# Fitting an antibody to a mixed hydrophobic and charged surface

A surface that combines exposed hydrocarbon with charged side chains poses a chemical problem: a binder must cover the nonpolar parts while compensating any polar group it removes from water. The target here, a MoaD family protein from a Candidatus Bathyarchaeota archaeon, presented such a surface, with leucines and isoleucines on its strands and arginines nearby. All structures were models, and whether a mutation strengthened, weakened or preserved binding was decided by computation rather than measurement.

Target sequence: MSVRVRVLLHANFRETVGKREIIEEINSNSTLRDILDKLAQKYGRDFKQIVDPGTGAISLEFLVSINGRIMRDANVKLNNDDVLILSIPVGGG

Starting antibody Fv: VH: EVQLVQSGAEVKKPGESLRISCKGSGYDFTQHLISWVRQMPGKGLEWMGRILPFSGASNYSPSFQGHVTLSADKSISTAYLQWSSLKASDTAIYYCARDNFLEYFRLDSWGQGTLVTVSS VL: DIQMTQSPSSLSASVGDRVTITCRASQSIDDDLNWYQQKPGKAPKLLIYAASRLQSGVPSRFSGRLSGTDFTLTISSLQPEDFATYYCQQDYGRRWTFGQGTKVEIK

This is the structural model for those sequences.
């Protein structure tokens, strides 16, 4: 059983992929971490920097949200038709 | 019922410090960006920067980097714009605005503005 | 940074006229453009987001279009309450910018 996730891309993520939105299909028990890892393998570059591999924490340089809720931790379950937003509108100086 | 209420007008002299505030209500304050926008007398709107109260992370327009500081206190749903040393050219109206970034970014709710007058 | 150039800087029109304001981006920004209305002494108000999407509560006489890097705001039938200054604003990059504004005056 798979789920479909809409991935909305802002800034450099959009430039890397060449589209502002993509559809990702993943296994039904997948987490945010699993989709971010998939995107990192597929596209590289800044996608590889979103998540700390040891902790699953989302880097403060990135804005990651699911259905309008900002995520700090990538270890959350995804549901069908979830909307994931990836952007770099904030960060340390 | 989203509301942003800003602190009152200020009259200051060059070199003085100042912190103005923007209190948010009617939404989850930590889950939305707050942008600050300057409008000099008779001029247009200038984006100064933004802060994410969730983490305290901020980003500045190059024109304001190093001149102002953005901060937030989540416990009282309040964002701040601060100068350590005001200049006469800081005379302006300052707006805070909530960025609704669900699917598309947009400044969908604005504070009433804070007039800051800096004169010798 | 991405520059947004509005034209005209001001215009005069009569109630009932069709009014068009243009904003040009210095580079491709997809549809990452918003339009705001500001009346004298008031805070700005969001009208259009994502180039063409009408914000809730905004009259349908307001519309937005894009072609390449040219964005237009159209008021199909100008009303007395539409006397204001209009600003475009890009949200494509990390650093957002406003156009310089277009003042709409009622004859």
């Amino acid at each position: 059983m798979s789920v479909r996730v809409r991935v909305l891309l802002h800034a450099n993520f959009r430039e890397t992929v060449g589209k502002r939105e993509i559809i990702e299909e993943i296994n039904s028990n997948s987490t945010l971490r699993d989709i971010l890892d998939k995107l990192a393998q597929k596209y590289g570059r800044d996608f590889k920097q979103i998540v700390d591999p040891g902790t699953g924490a989302i880097s403060l340089e990135f804005l990651v949200s699911i259905n309008g809720r900002i995520m700090r931790d990538a270890n959350v379950k995804l549901n069908n038709d979830d909307v994931l937003i990836l952007s770099i509108p904030v960060g340390g100086g | 019922e989203v509301q942003l209420v800003q602190s009152g007008a200020e009259v200051k002299k060059p070199g003085e410090s100042l912190r103005i505030s923007c209190k948010g209500s009617g939404y989850d304050f930590t889950q939305h960006l707050i942008s600050w926008v300057r409008q000099m007398p008779g001029k247009g709107l200038e984006w100064m920067g933004r802060i994410l109260p969730f983490s305290g992370a901020s980003n500045y327009s190059p024109s304001f980097q190093g001149h102002v500081t953005l901060s937030a206190d989540k416990s009282i749903s309040t964002a701040y714009l601060q100068w350590s040393s005001l200049k006469a050219s800081d005379t302006a109206i300052y707006y805070c605005a909530r960025d609704n970034f669900l699917e598309y970014f947009r400044l969908d709710s604005w504070g009433q503005g804070t007039l800051v007058t800096v004169s010798s | 940074d991405i520059q947004m150039t509005q034209s005209p800087s001001s215009l005069s029109a009569s109630v009932g006229d069709r009014v068009t304001i243009t904003c040009r981006a210095s580079q491709s920004i997809d549809d990452d453009l918003n339009w705001y209305q500001q009346k004298p002494g008031k805070a700005p108000k969001l009208l259009i987001y994502a180039a063409s999407r009408l914000q809730s509560g905004v009259p349908s006489r307001f519309s937005g279009r894009l072609s390449g890097t040219d964005f237009t705001l159209t008021i199909s039938s100008l009303q007395p309450e539409d006397f204001a200054t209009y600003y475009c604003q890009q949200d494509y990059g990390r650093r957002w910018t406003f156009g310089q504004g277009t003042k709409v005056e009622i004859k």

HC and LC denote the antibody's heavy and light chains, each numbered sequentially. Every variant was built on the baseline, the best design up to that point, and compared with it.

## CDR-H3 and the target's strands

The first variant, HC Phe101Tyr, was read as a probable gain in predicted affinity. The phenylalanine had rested against target Leu63 and Ile70. Tyrosine kept these contacts and added target Ser65 and Ile85, while nearby HC Glu103 gained a backbone hydrogen bond to target His10. A ring tipped with a hydroxyl plausibly suited a hydrophobic patch containing a serine, and later models showed Tyr101 hydrogen-bonded to Ser65. The mutation entered the baseline.

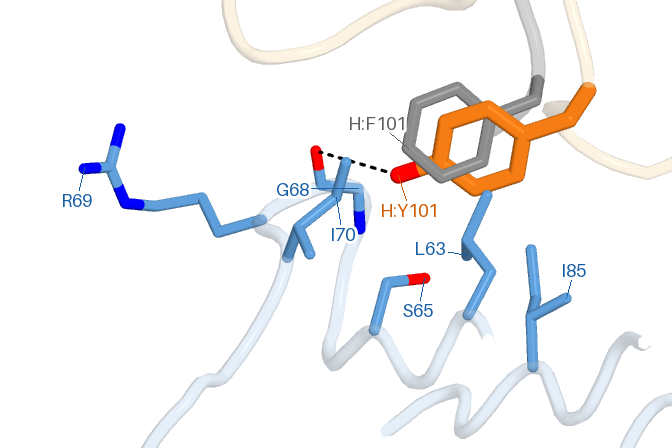
HC Phe101Tyr, with the old side chain in gray, the new one in orange and target residues, including Leu63, Ser65, Ile70 and Ile85, in blue. These views use one predicted model apiece and draw its polar contacts as dashes; the text goes by what most predictions agree on, which may be fewer bonds.

## The loops around target Leu60 and Val90

For HC Ala57Leu + LC Arg94Leu, the predicted affinity improved. In CDR-H2, alanine had reached only target Val90, whereas leucine also met Leu60 and Glu61. In CDR-L3, the arginine had merely grazed target Val90, Gly91 and Gly92, and its replacement settled against Gly92. Some heavy-chain packing on target Ile70 and Met71 was lost. Extra hydrocarbon beside these largely nonpolar loops was a reasonable explanation, although neither mutation could be credited separately. Both were carried forward.

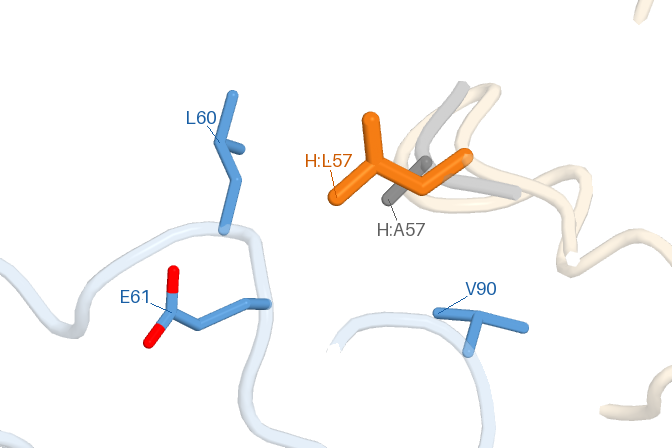
HC Ala57Leu beside target Leu60, Glu61 and Val90.

## The patch around target Ser65

The computed verdict on HC Tyr101Trp was that binding went down. Like tyrosine, tryptophan covered target Leu63, Ser65 and Ile85, and it extended to Ile70 and Ser87. However, the hydrogen bond to Ser65 disappeared, suggesting that broader coverage did not repay the loss of a well-placed hydroxyl. Tyrosine stayed.

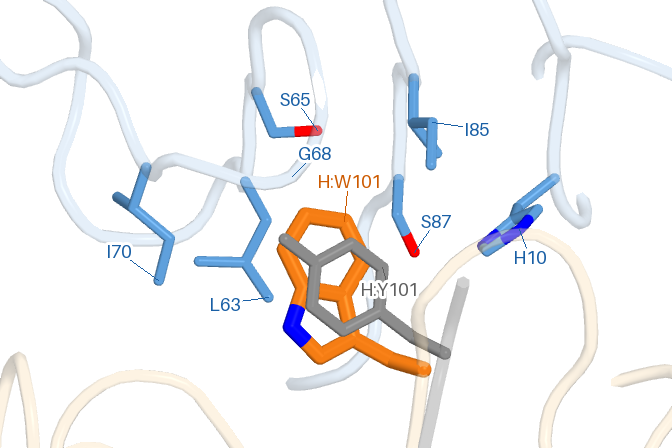
HC Tyr101Trp among target Leu63, Ser65, Ile70, Ile85 and Ser87.

## Along CDR-H2

Taken alone, HC Asn59Ile was predicted to bind about as tightly as the baseline. Asparagine and isoleucine each lay against target Val90, so the more hydrophobic side chain found no new partner. It was not adopted.

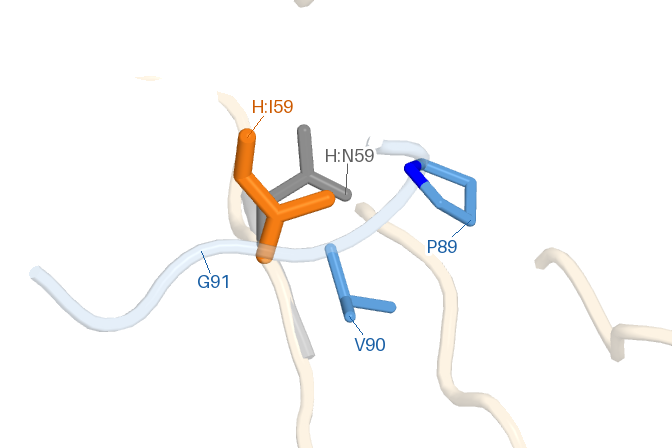
HC Asn59Ile near target Pro89, Val90 and Gly91.

HC Ser55Trp probably made no real difference to predicted affinity. Serine had touched target Leu60. Tryptophan retained that contact, reached Arg72 and hydrogen-bonded to the backbone of Leu60 and Phe62, but HC Leu57 lost touch with target Glu61. The added interactions brought no evident net benefit, and serine remained.

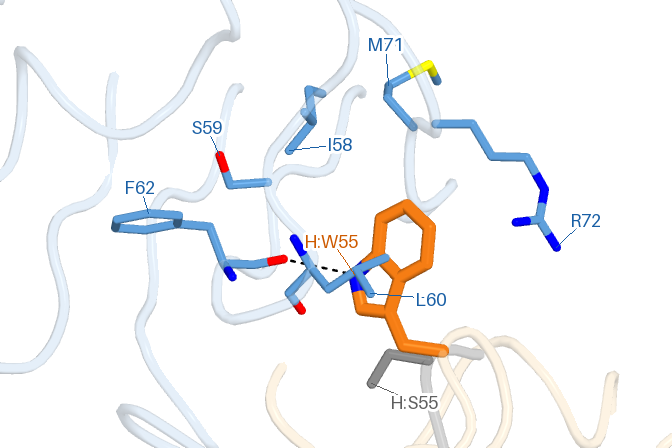
HC Ser55Trp near target Leu60, Phe62 and Arg72.

## CDR-L1 and CDR-H1

For LC Asp31Leu, the predicted affinity improved greatly. Aspartate had formed a salt bridge with target Arg20, and leucine packed against that arginine instead. An arginine offers a hydrocarbon stem as well as a charge, and with LC Asp30 and Asp32 available to pair with it, another carboxylate may have been unnecessary.

The heavy chain also shifted. HC Leu33, Arg50 and Leu52 gained packing on target Leu63, Ile88 and Ile70, respectively, while contacts with Pro89 and the salt bridge from LC Asp30 to target Arg14 were lost. Some of the benefit may therefore have come from reseating the interface. This variant became the baseline.

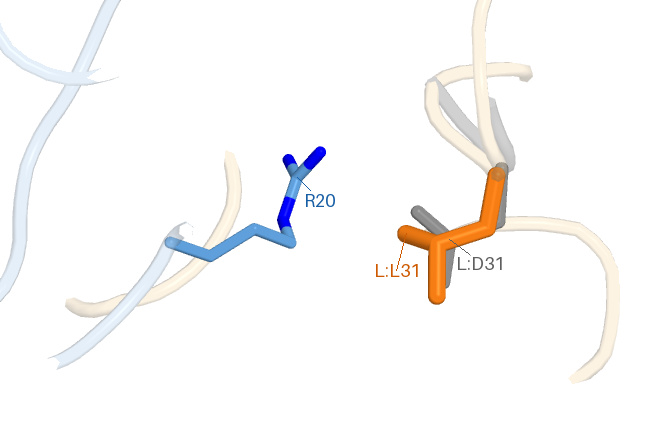
LC Asp31Leu beside target Arg20.

The call for HC Gln31Asp + LC Asp32Gln was a steep fall in predicted binding. HC Gln31 had packed on target Ile70 and hydrogen-bonded to its backbone, while LC Asp32 had paired with target Arg14 and Arg20. The variant could not be placed reliably on the target, so its contacts were unknown. Aspartate lacks glutamine's donor group, and glutamine lacks aspartate's charge, but the blame could not be divided. The pair was discarded.

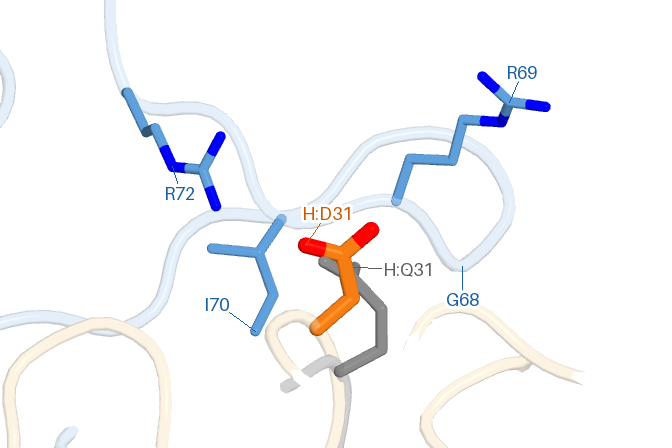
HC Gln31Asp, one of the paired mutations, with target Gly68, Arg69, Ile70 and Arg72.

## CDR-H3 and its neighbors

Tested alone on the updated baseline, HC Tyr101Trp was expected to bind much less tightly. The larger ring again added target Ile70 and Ser87 while giving up the hydrogen bond to Ser65. LC Tyr92 also lost its backbone hydrogen bond to target Arg14. In both backgrounds, then, the hydroxyl seemed more valuable than added bulk, and tyrosine was kept.

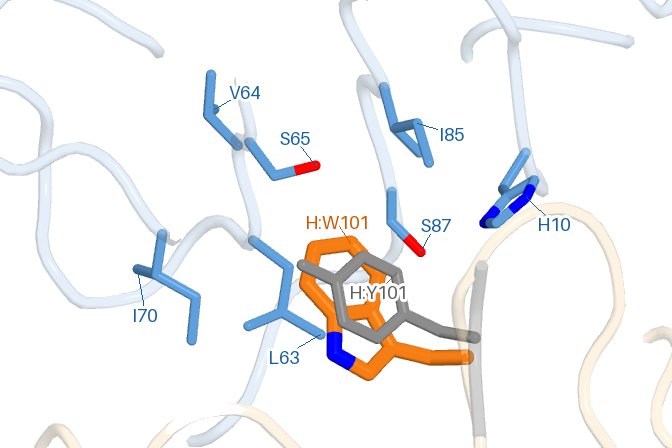
HC Tyr101Trp on the updated baseline, with target His10, Leu63, Ser65, Ile70, Ile85 and Ser87.

HC Leu102Ser was read as a large loss in predicted affinity. Leucine had only brushed target Gly68 and Ile85, and serine was similarly marginal near His10 and Ile85, so direct contacts explained little. Elsewhere, HC Tyr101 lost its bond to target Ser65, HC Ser58 lost its backbone bond to target Gly91, and HC Glu103 approached the like-charged target Glu21. Leucine may have helped position the loop, and it was retained.

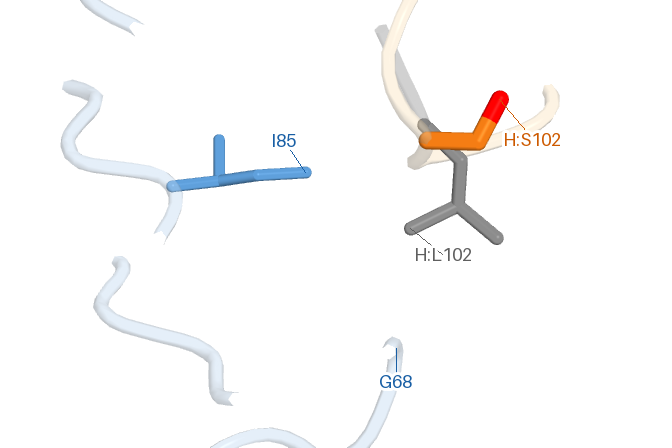
HC Leu102Ser near target Gly68 and Ile85.

For HC Leu57Glu + HC Tyr101Glu, the predicted affinity declined sharply. Leucine had covered target Leu60 and Val90, and tyrosine had occupied the patch around Ser65. No dependable bound arrangement emerged with the glutamates. Carboxylates are costly to dehydrate against nonpolar surfaces, a likely difficulty at either position. Neither was carried forward.

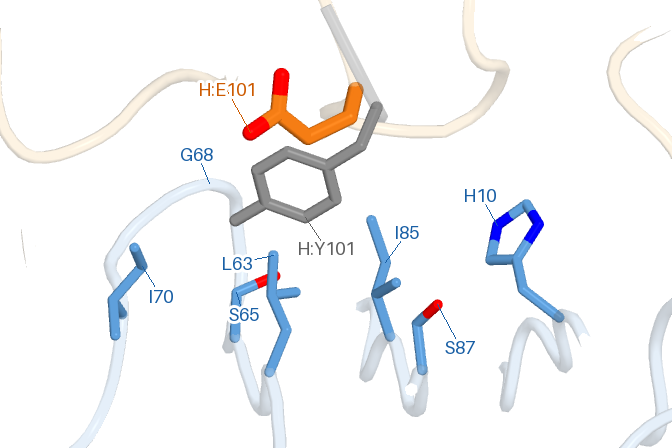
HC Tyr101Glu, one of the paired mutations, with target Leu63, Ser65, Ile70 and Ile85.

## The target's arginines

With HC Phe54Leu + LC Asp30Glu, computed binding was far down. Phenylalanine had lain against target Ile70 and Arg72, but leucine reached only Ile70. Glutamate preserved the aspartate's salt bridge to target Arg20. The heavy chain regained contacts with target Pro89 while losing others with Leu63 and Ile88, as well as the Tyr101 bond to Ser65. Removing an aromatic face from beside an arginine was a plausible cause, though the longer acid could also have moved the interface. The baseline was unchanged.

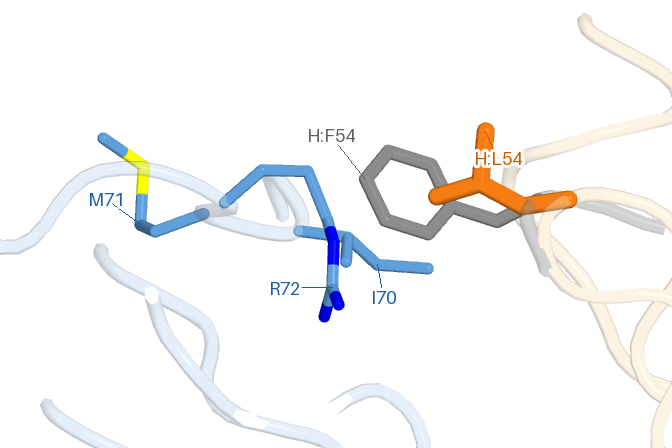
HC Phe54Leu, one of the paired mutations, beside target Ile70, Met71 and Arg72.

By itself, LC Asp32Leu was expected to bind about as well as the baseline. The salt bridges to target Arg14 and Arg20 gave way to a glancing contact with Arg14, while HC Tyr101 gained packing on target His10 and LC Tyr92 on target Glu15. The charge thus appeared dispensable. This cast suspicion on HC Gln31Asp in the earlier pair, although leucine and glutamine need not behave alike at LC position 32. Aspartate stayed.

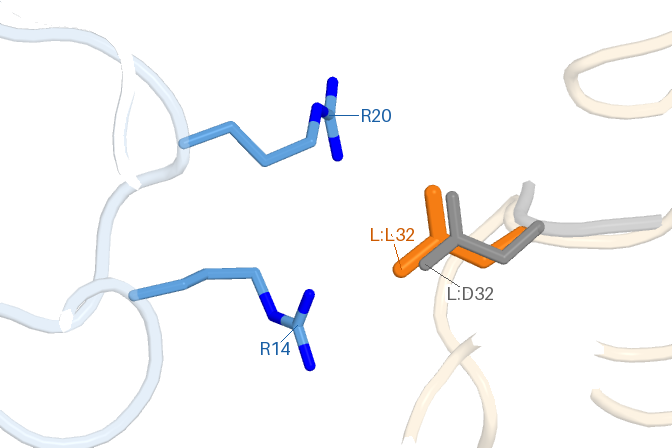
LC Asp32Leu near target Arg14 and Arg20.

## The heavy-chain face

HC Gln31Ala + HC Tyr101Phe probably brought a large loss in predicted affinity. Alanine scarcely reached target Gly68 and Ile70 and could not reproduce glutamine's hydrogen bond to the Ile70 backbone. Phenylalanine packed on target Leu63, Ile85 and Ser87 but could not bond to Ser65. A new salt bridge between HC Glu103 and target Arg6 evidently did not compensate. Either mutation could have been responsible, and both were set aside.

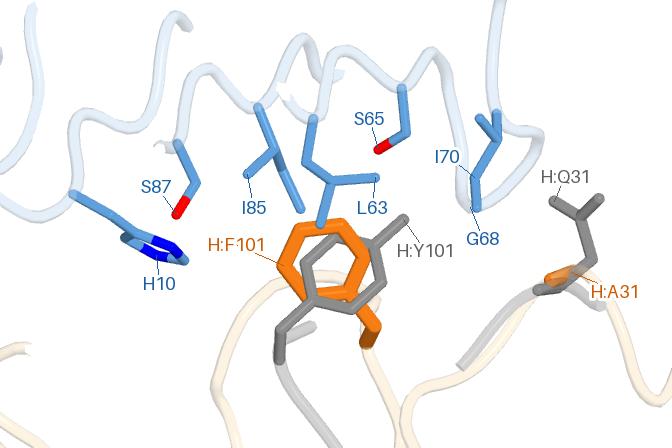
HC Tyr101Phe + HC Gln31Ala with target Leu63, Ser65, Gly68, Ile70, Ile85 and Ser87.

For HC Leu102Pro + LC Leu31Asp, the modelled affinity dropped substantially. Proline pressed on target Gly68, which leucine had only skimmed, and the restored aspartate again paired with target Arg20. The hydrogen bonds from HC Tyr101 to target Ser65 and from the HC Glu103 backbone to target His10 vanished. Proline may have distorted CDR-H3, but the variant also reversed a strongly favorable mutation, so its own cost was uncertain. Both leucines were kept.

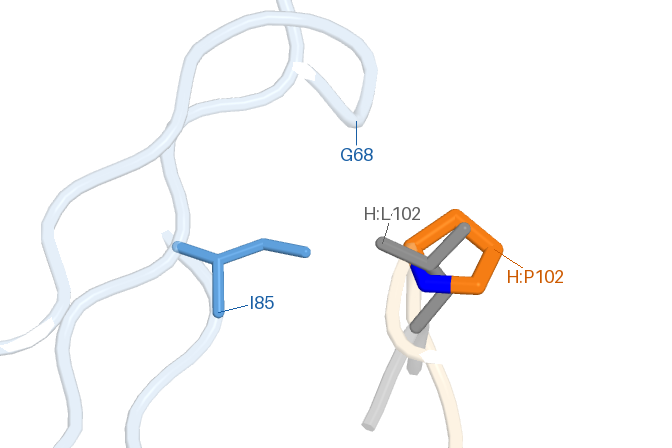
HC Leu102Pro, one of the paired mutations, near target Gly68 and Ile85.

When HC Ser55Trp was tried on this baseline, the prediction was that binding fell steeply. Where serine had touched only target Leu60, tryptophan packed on Ile58, Leu60 and Arg72 and again bonded to the backbone of Leu60 and Phe62. LC Tyr92 lost its backbone bond to target Arg14, but the contacts did not adequately explain so large a decline. A mutation that had been neutral before LC Asp31Leu was now unfavorable, and serine remained.

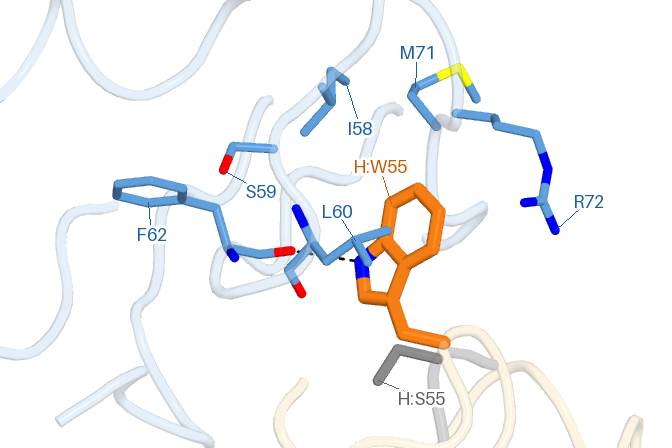
HC Ser55Trp on the updated baseline, with target Ile58, Leu60, Phe62 and Arg72.

## The tyrosines of CDR-H3 and CDR-L3

In isolation, HC Tyr101Phe was predicted to bind far less tightly than the baseline. Phenylalanine packed on target Leu63 and Ile70, giving up Ile85 and the hydrogen bond to Ser65, and HC Leu33 lost contact with target Leu63. Since only the hydroxyl had been removed, this was the clearest evidence of its value. It also meant that the earlier loss with HC Gln31Ala + HC Tyr101Phe need not have involved the alanine. Tyrosine was retained.

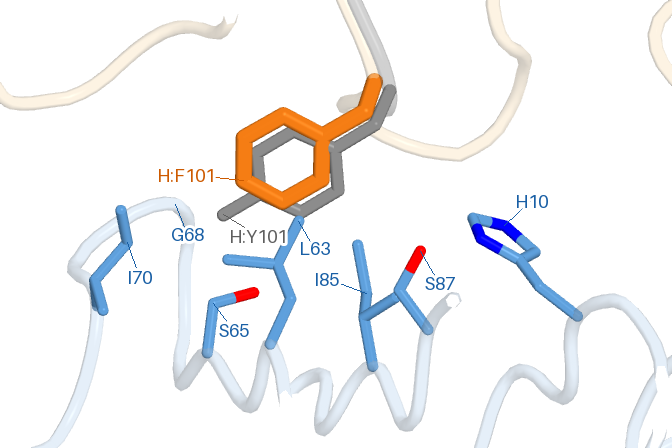
HC Tyr101Phe among target Leu63, Ser65, Ile70 and Ile85.

LC Tyr92His was read as making little difference to predicted affinity. Tyrosine had packed on target Arg14, bonded to it through the backbone and hydrogen-bonded to target Glu15. Histidine made only a hydrogen bond to Arg14, which suggested that a smaller polar ring could suffice here. It was not adopted.

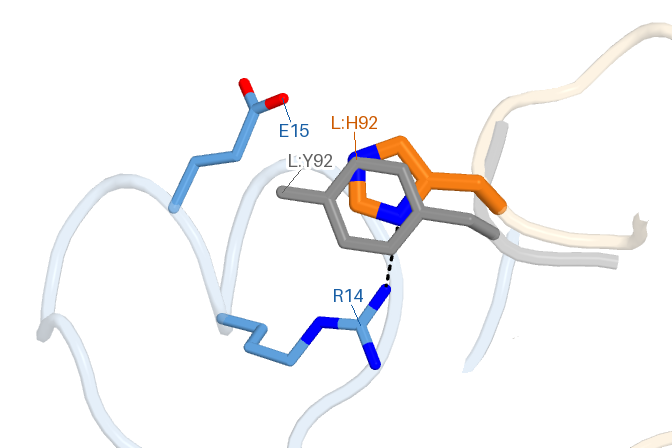
LC Tyr92His beside target Arg14 and Glu15.

For HC Tyr101Asn + LC Tyr92Gln, the predicted affinity declined markedly. Asparagine touched only target Leu63, losing Ser65 and Ile85, and glutamine kept no persistent contact where tyrosine had engaged target Arg14 and Glu15. Polarity without a ring may have been insufficient at either site, though the effects were not separated. The pair was discarded.

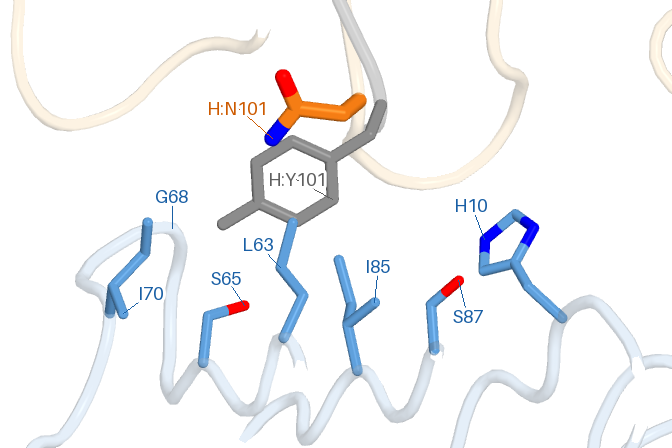
HC Tyr101Asn, one of the paired mutations, with target Leu63, Ser65 and Ile85.

## What the target wants from a binder

The best design combined HC Ala57Leu + HC Phe101Tyr + LC Asp31Leu + LC Arg94Leu. Its interface was modelled with confidence, and it was predicted to bind far better than the starting antibody.

Final Fv: VH: EVQLVQSGAEVKKPGESLRISCKGSGYDFTQHLISWVRQMPGKGLEWMGRILPFSGLSNYSPSFQGHVTLSADKSISTAYLQWSSLKASDTAIYYCARDNYLEYFRLDSWGQGTLVTVSS VL: DIQMTQSPSSLSASVGDRVTITCRASQSIDLDLNWYQQKPGKAPKLLIYAASRLQSGVPSRFSGRLSGTDFTLTISSLQPEDFATYYCQQDYGLRWTFGQGTKVEIK

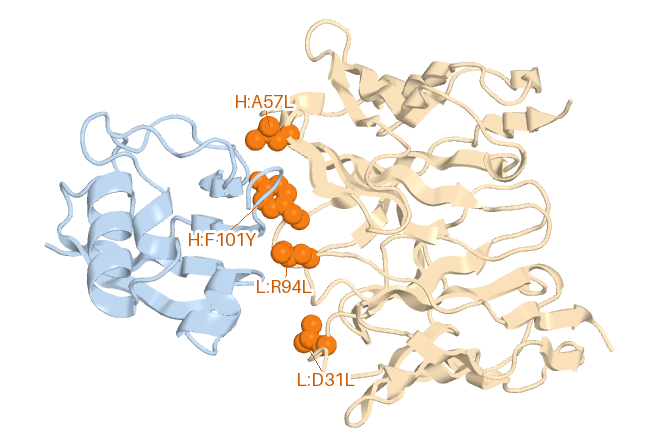
The final complex, with the target in pale blue, the antibody in pale orange and side chains that differ from the start as orange spheres.

The predictions most clearly favored tyrosine at HC 101, with its ring on target Leu63 and Ile85 and its hydroxyl at Ser65, and leucine rather than aspartate at LC 31, against target Arg20. As a pair, they favored leucines at HC 57, covering target Leu60 and Val90, and LC 94, finally beside target Ile88 and Pro89. They also supported keeping HC Leu102 and the small HC Ser55. Evidence for HC Phe54 and HC Gln31, both near target Ile70, came only from double mutants.

HC 59 tolerated isoleucine, LC 32 leucine and LC 92 histidine, each without predicted gain. The predictions argued against phenylalanine or tryptophan at HC 101, serine at HC 102, tryptophan at HC 55 and, less directly, acids facing the hydrophobic patches. Overall, they favored well-fitted nonpolar packing with a precisely placed hydroxyl over additional bulk or additional salt bridges.